Interviewer: What is the target?

Designer: A metalloregulator of the ArsR/SmtB transcription factor family from Gammaproteobacteria, possibly just one domain. The binder is a nanobody.

Interviewer: I have the sequences, each numbered sequentially rather than by an antibody scheme.

Target: MDQINFFKCLADETRFNIMMLVVINNEQCVCDLTEKLALSQPKISRHLALLRTSGMLQDRRQGQWVYYSLNPNLPAWCLEILSTLKNANIQSQNESIFAQINSYCE

Starting nanobody: QVQLQESGGGLVQTGGSLRLSCKASGRLLSGDLLAWSRQAPGKQREFVASILWGDGFTYYSGSVKGRFTVSRDNAKETVYLQMNDLKPEDSAVYYCAAIESGSRSGSWGDVDYWGRGTQVTVSS

Folding the sequences together gives this model.
């Protein structure tokens, strides 16, 4: 995995979010990604194809379902960066998720 | 469906320690995020600490980092909050919360489950 190509893969909001969901859940099917990201299946499938071809993800089929997980050939530095991004992403969201919620207009 | 039950609250002196427990009913998944929040009277609810169930990685608010420790027991499906060096401003109702793995847009959505809370009172 070339270092620049790795960051180019992540430099898209949809691909970044796909990668975070795969890292957090270990594996994701296409249907779950379309639901969780609220995007069309053709849009998700285009980004998944790019991530697979680049060597970020691998796929497996089980019946009519396609599942994506991290490519097992990713070097350790890639895995460390992805883990760091996952943890930073969760840390930045904790305040908005679990804190004061209803500044609901009354 | 997950139900959350907090326990371990009570009265403690300034500088003291207390350990809260949150028992989850139902099976937790690796992508589930479990958290502690707190609310003092007349104040907004605030984030305290959370833990990602699968890998056990922990997250803290700045106000409690270094004093509080969140942890988990996978076999008992229980999350703990060890509170050390307690101060009067830590007095609040402490709530356990959970978000199921499956939150939208690579970001965490709204909290799926809240516990009933347990009172912590720190006296001077």
């Amino acid at each position: 995995m070339d270092q620049i190509n790795f960051f180019k893969c992540l430099a898209d909001e949809t691909r970044f979010n796909i990668m975070m969901l795969v890292v957090i859940n270990n594996e994701q099917c296409v249907c779950d990604l379309t639901e969780k990201l609220a995007l069309s299946q053709p849009k998700i499938s285009r980004h998944l194809a790019l991530l697979r071809t680049s060597g970020m993800l691998q796929d497996r089929r089980q019946g009519q379902w396609v599942y994506y997980s991290l490519n097992p050939n990713l070097p350790a530095w890639c895995l460390e960066i992805l883990s760091t991004l996952k943890n930073a992403n969760i840390q930045s969201q904790n305040e908005s998720i679990f804190a004061q919620i209803n500044s609901y207009c009354e | 469906q997950v139900q959350l039950q907090e326990s371990g609250g009570g009265l403690v002196q300034t500088g003291g320690s207390l350990r809260l427990s949150c028992k989850a009913s139902g099976r937790l998944l690796s992508g589930d995020l479990l958290a502690w929040s707190r609310q003092a009277p007349g104040k907004q609810r605030e984030f305290v600490a959370s833990i990602l169930w699968g890998d056990g990685f922990t997250y803290y608010s700045g106000s409690v980092k270094g004093r509080f420790t969140v942890s988990r027991d996978n076999a008992k499906e229980t999350v703990y909050l060890q509170m050390n060096d307690l101060k009067p401003e830590d007095s609040a109702v402490y709530y356990c919360a959970a978000i199921e793995s499956g939150s939208r847009s690579g970001s965490w959505g709204d909290v799926d489950y809240w516990g009933r809370g347990t009172q912590v009172t720190v006296s001077s």

Where does it sit?

Designer: Mainly along the target's helical stretch from K86 to F98, where nonpolar binder residues surround F98, while CDR3 also reaches target N17, I24 and K36. All structures and outcomes here are computed, not measured.

Interviewer: Imagine the nanobody with Y59F + S103Y. How would its affinity compare?

Designer: It is predicted to be higher. In CDR2, F59 loses a hydrogen bond to target N87 but keeps touching N87, I90 and Q91. In CDR3, S103 only grazed the target, whereas tyrosine lies against M20, L21, I24 and N17, hydrogen-bonding to the last. Covering that largely nonpolar patch plausibly helps, though the mutations come together. Both are carried forward.

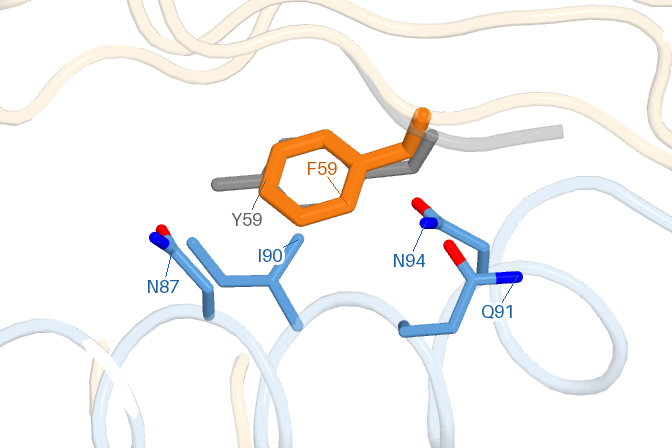
Y59F near target N87, I90 and Q91, with the old side chain gray, the new one orange and target residues blue. Each close-up shows one of several predicted models, with close polar atoms joined by dashes; only those that persist from model to model count as bonds in the text.

Interviewer: Is the Y103V variant stronger or weaker than the best design so far?

Designer: Weaker, by prediction. Valine only brushes target L21 and Q93, losing the N17 hydrogen bond and most of the packing. It seems too short for the patch, so tyrosine stays.

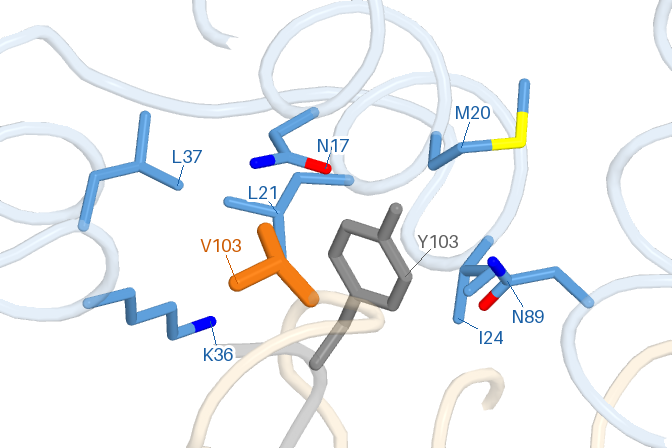
Y103V near target N17, M20, L21 and I24.

Interviewer: Would L52I + D55Y help or hurt?

Designer: They are expected to hurt badly, leaving no reliable pose. In CDR2, L52 rested against target K86 and I90, and D55 formed a salt bridge with K86. Tyrosine cannot supply that charge and isoleucine branches differently, so either could be responsible.

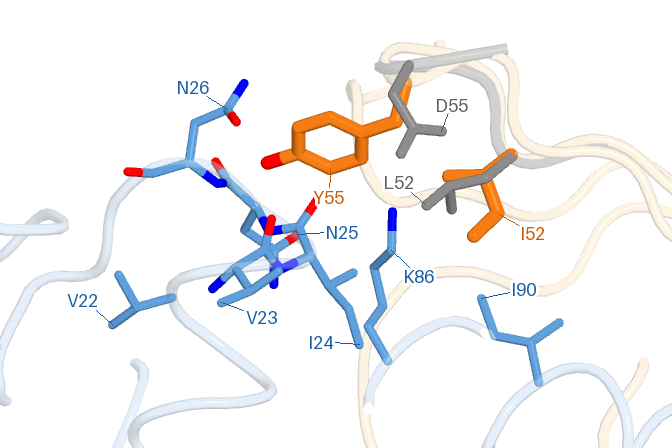
L52I + D55Y laid onto the earlier pose, near target K86 and I90.

Interviewer: Suppose the only change is G106V. What happens to affinity?

Designer: It falls sharply in the prediction, with no dependable placement. This CDR3 glycine had no steady target contact, so contacts don't explain it. Perhaps the loop needs glycine's backbone freedom.

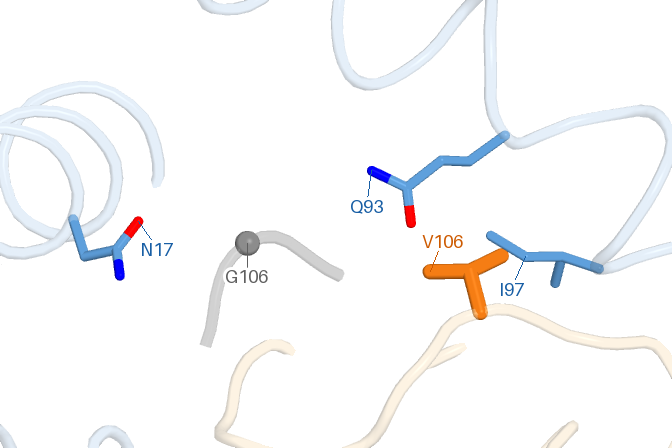
G106V laid onto the earlier pose, near target N17, Q93 and I97.

Interviewer: Does E100Q make a stronger or weaker binder?

Designer: A much stronger one, as modelled. Neither side chain at this CDR3 position steadily touches the target. Elsewhere, binder W108 and the G106 backbone gain hydrogen bonds to target N89, while binder R45 loses one to F98 and Y103 loses its packing against N17. Removing the charge may let the loop settle differently, but that is an inference. Glutamine is kept.

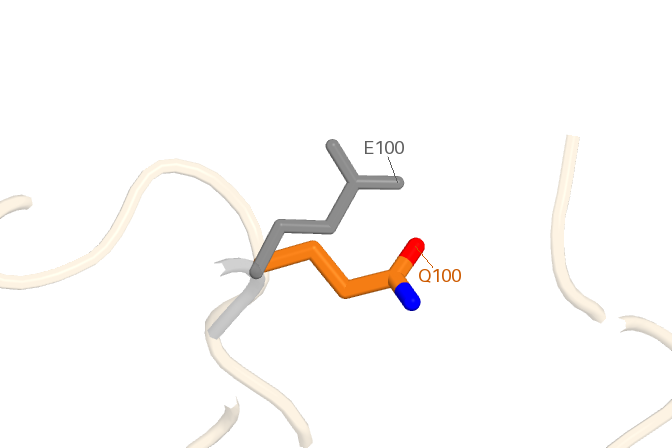
E100Q, with no target residue close enough to be drawn.

Interviewer: Would S101E help or hurt the interaction?

Designer: It is predicted to help. The CDR3 serine had no lasting contact, while glutamate forms a salt bridge with target K36. That charge pairing apparently outweighs losing binder S105's hydrogen bond to N17 and V111's contact with I97. It joins the best design so far.

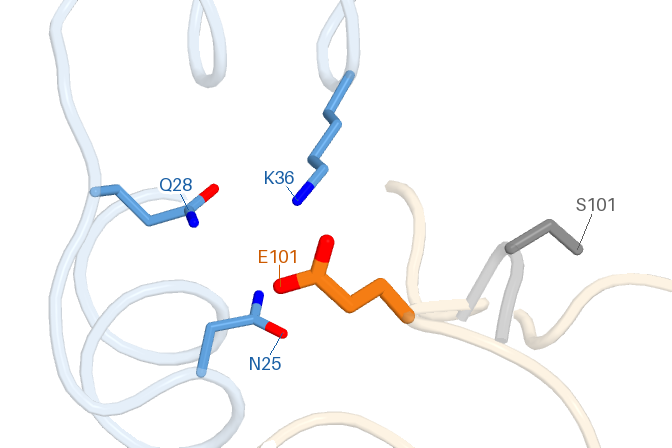
S101E near target N25, Q28 and K36, with the old binder laid onto the new pose.

Interviewer: Picture that design with R104Y. How does affinity compare?

Designer: It is computed to be far lower, without a credible pose. The CDR3 arginine lay against target K36 despite their like charges, so removing it might look attractive. The contacts don't explain the loss; arginine may support the loop, or tyrosine may not fit.

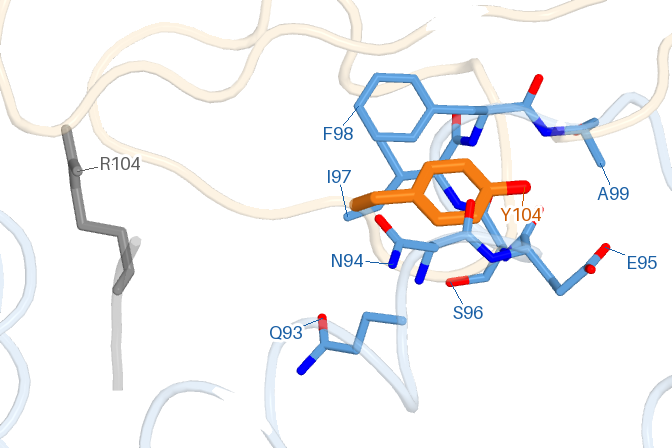
R104Y laid onto the earlier pose, with target Q93 through A99.

Interviewer: Is F57G + S105V stronger or weaker?

Designer: Much weaker, the prediction says. Glycine gives up the CDR2 ring's contact with target N87, while valine in CDR3 sits more firmly against N17 and L37 than serine did. Other contacts come and go, with binder G106 losing its hydrogen bond to N89. Neither mutation can be blamed alone.

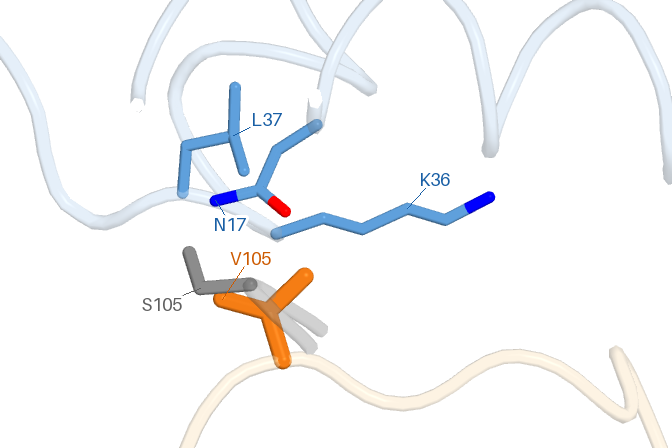
S105V near target N17, K36 and L37.

Interviewer: Do E101S + Y103S help or hurt?

Designer: They hurt greatly in the model, and no trustworthy pose emerges. Gone are the groups that paired with target K36 and covered M20, L21 and I24. The earlier E100Q design docked well with S101, which points to the missing tyrosine as the larger problem.

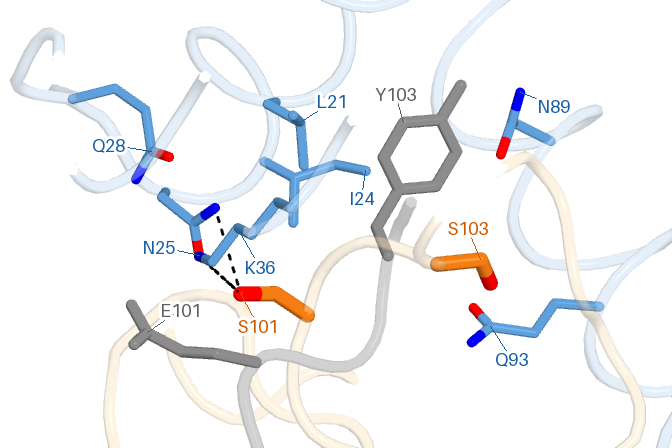
E101S + Y103S with target L21, I24 and K36.

Interviewer: Imagine W108I alone. Where does affinity go?

Designer: Far down, by prediction. This CDR3 tryptophan touched target I24, I90 and I97 and hydrogen-bonded to N89 and, through its backbone, Q93. Isoleucine merely skims target Q100, the pose shifts, and binder R45 and L52 lose contacts. Being nonpolar is apparently not enough without the broad ring and its hydrogen-bond donor.

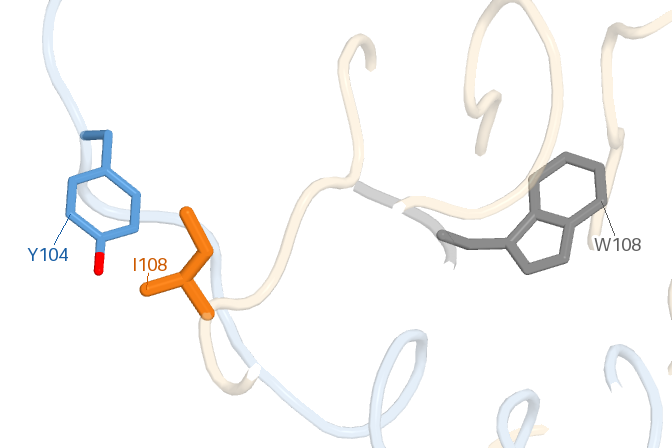
W108I with target Y104, the old binder laid onto the new pose.

Interviewer: Is G31D a stronger or weaker binder?

Designer: It is predicted to be far weaker, with no convincing arrangement. This CDR1 glycine lay lightly against target I24 and N25. Aspartate may crowd that spot or put a charge beside a nonpolar side chain.

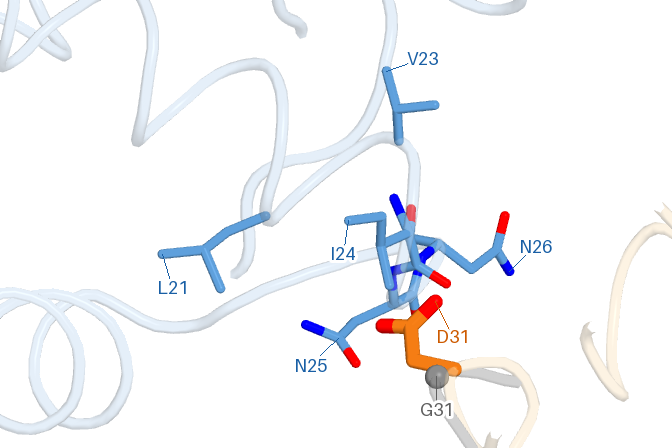
G31D laid onto the earlier pose, near target I24 and N25.

Interviewer: Would E101Q + R104Y help or hurt?

Designer: The expected effect is severe harm, and the docking becomes uncertain. Both charged binder residues beside target K36 turn neutral, ruling out the salt bridge. R104Y alone already fared this poorly, so we learn little about glutamine.

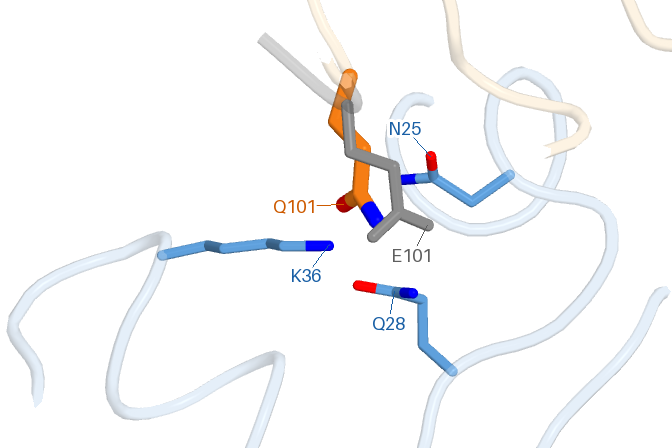
E101Q laid onto the earlier pose, near target N25, Q28 and K36.

Interviewer: Take a version differing only by S105R. How does it compare?

Designer: Predicted affinity is roughly unchanged. Serine grazed target N17 and L37, and arginine leans on L37 without a net benefit. The position seems to have room, but the best design so far keeps serine.

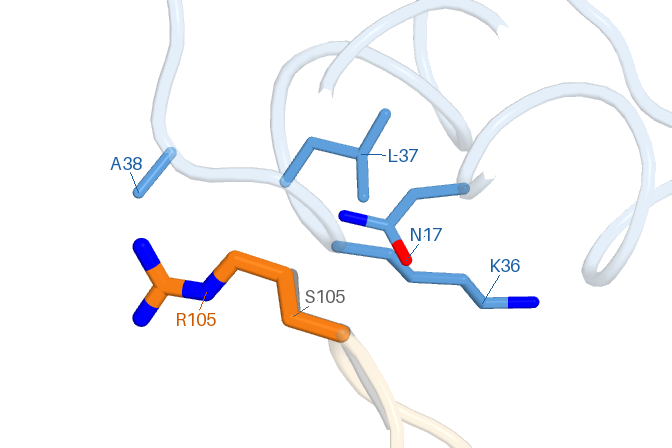
S105R near target N17, K36 and L37.

Interviewer: Is G109N stronger or weaker?

Designer: Far weaker, as computed, with no settled pose. This glycine only brushed target I97, which explains little. It directly follows binder W108, so it may help the loop position that ring.

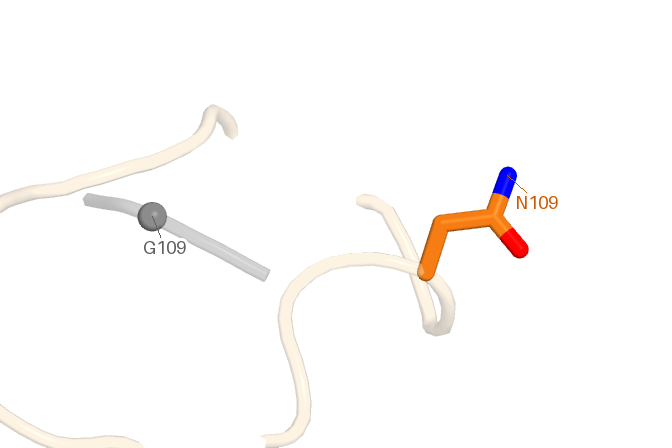
G109N laid onto the earlier pose, with no target residue close enough to be drawn.

Interviewer: Would Y103A + V111I help or hurt?

Designer: They are predicted to hurt badly, leaving the placement unreliable. Alanine lacks the ring that covered target M20, L21 and I24, and isoleucine adds bulk where CDR3's V111 met F98. Other substitutions at 103 make alanine the suspect, but V111I is never tried alone.

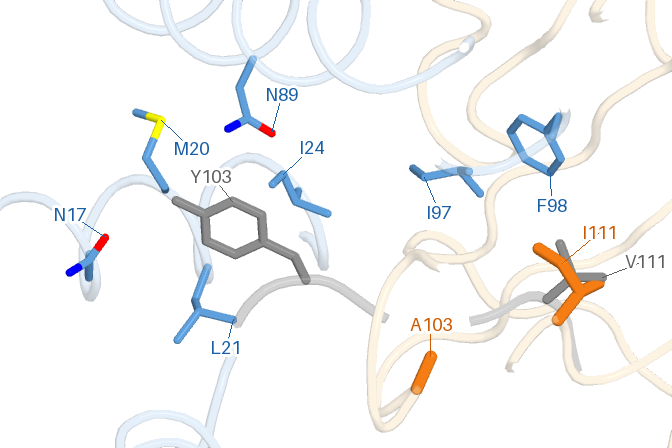
Y103A + V111I laid onto the earlier pose, with target M20, L21, I24 and F98.

Interviewer: Imagine Y103W instead. What of its affinity?

Designer: Much lower in the prediction, with no dependable pose. Tryptophan is aromatic too, but it is bulkier and lacks tyrosine's hydroxyl. It may neither fit the patch nor reproduce the hydrogen bond to target N17.

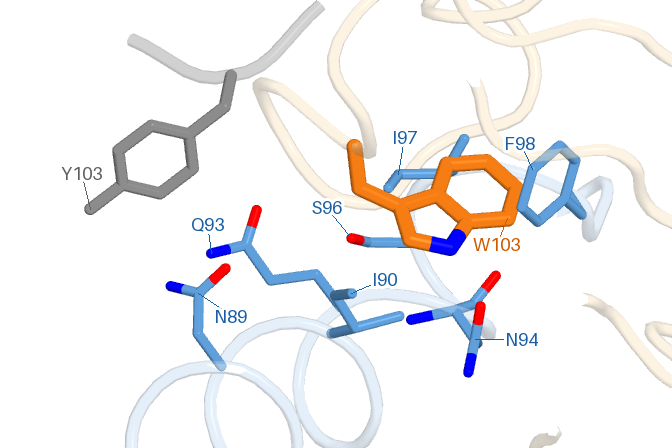
Y103W laid onto the earlier pose, with target I90, Q93, I97 and F98.

Interviewer: Is Y103N stronger or weaker?

Designer: It is modelled as far weaker, and cannot be placed with confidence. Asparagine can hydrogen-bond, but is probably too short and polar to cover target M20, L21 and I24 while reaching N17.

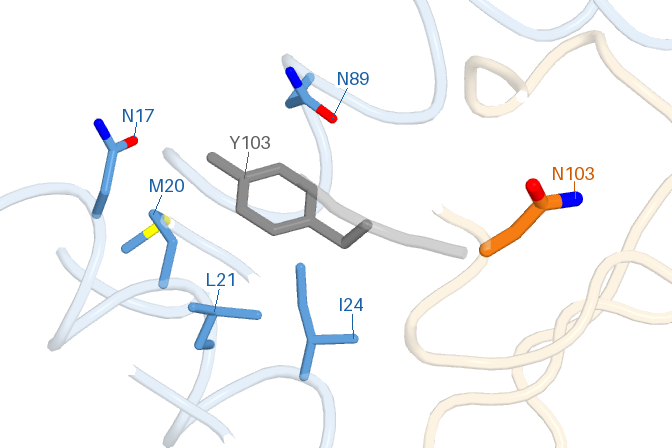
Y103N laid onto the earlier pose, near target N17, M20, L21 and I24.

Interviewer: Which design comes out best overall?

Designer: The one carrying Y59F + E100Q + S101E + S103Y. It is predicted to bind far better than the start, with a confidently modelled interface.

Its sequence: QVQLQESGGGLVQTGGSLRLSCKASGRLLSGDLLAWSRQAPGKQREFVASILWGDGFTFYSGSVKGRFTVSRDNAKETVYLQMNDLKPEDSAVYYCAAIQEGYRSGSWGDVDYWGRGTQVTVSS

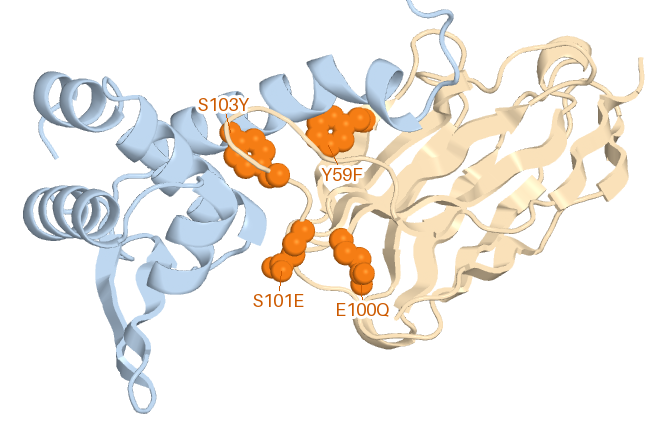
The final complex, target pale blue and binder pale orange, with side chains that differ from the start as orange spheres.

Interviewer: What does this target want from a binder?

Designer: The predictions favor a nonpolar cradle for target F98, supplied throughout by binder residues such as A35, F47, I99, V111 and W114, with L52, F57 and F59 along the same helix. In CDR3, they favor tryptophan at 108 against target I24, I90 and I97, and tyrosine at 103 across M20, L21 and I24 with a hydrogen bond to N17. Acidic side chains meet the target's lysines, E101 at K36 and D55 at K86, though only the former is tested alone. Binder position 100 does better with glutamine than glutamate, and 105 tolerates serine or arginine.

They argue against shrinking W108, making Y103 smaller or larger, swapping R104 for tyrosine, and replacing the binder's glycines at 31, 106 and 109, which seem to matter despite touching the target so little.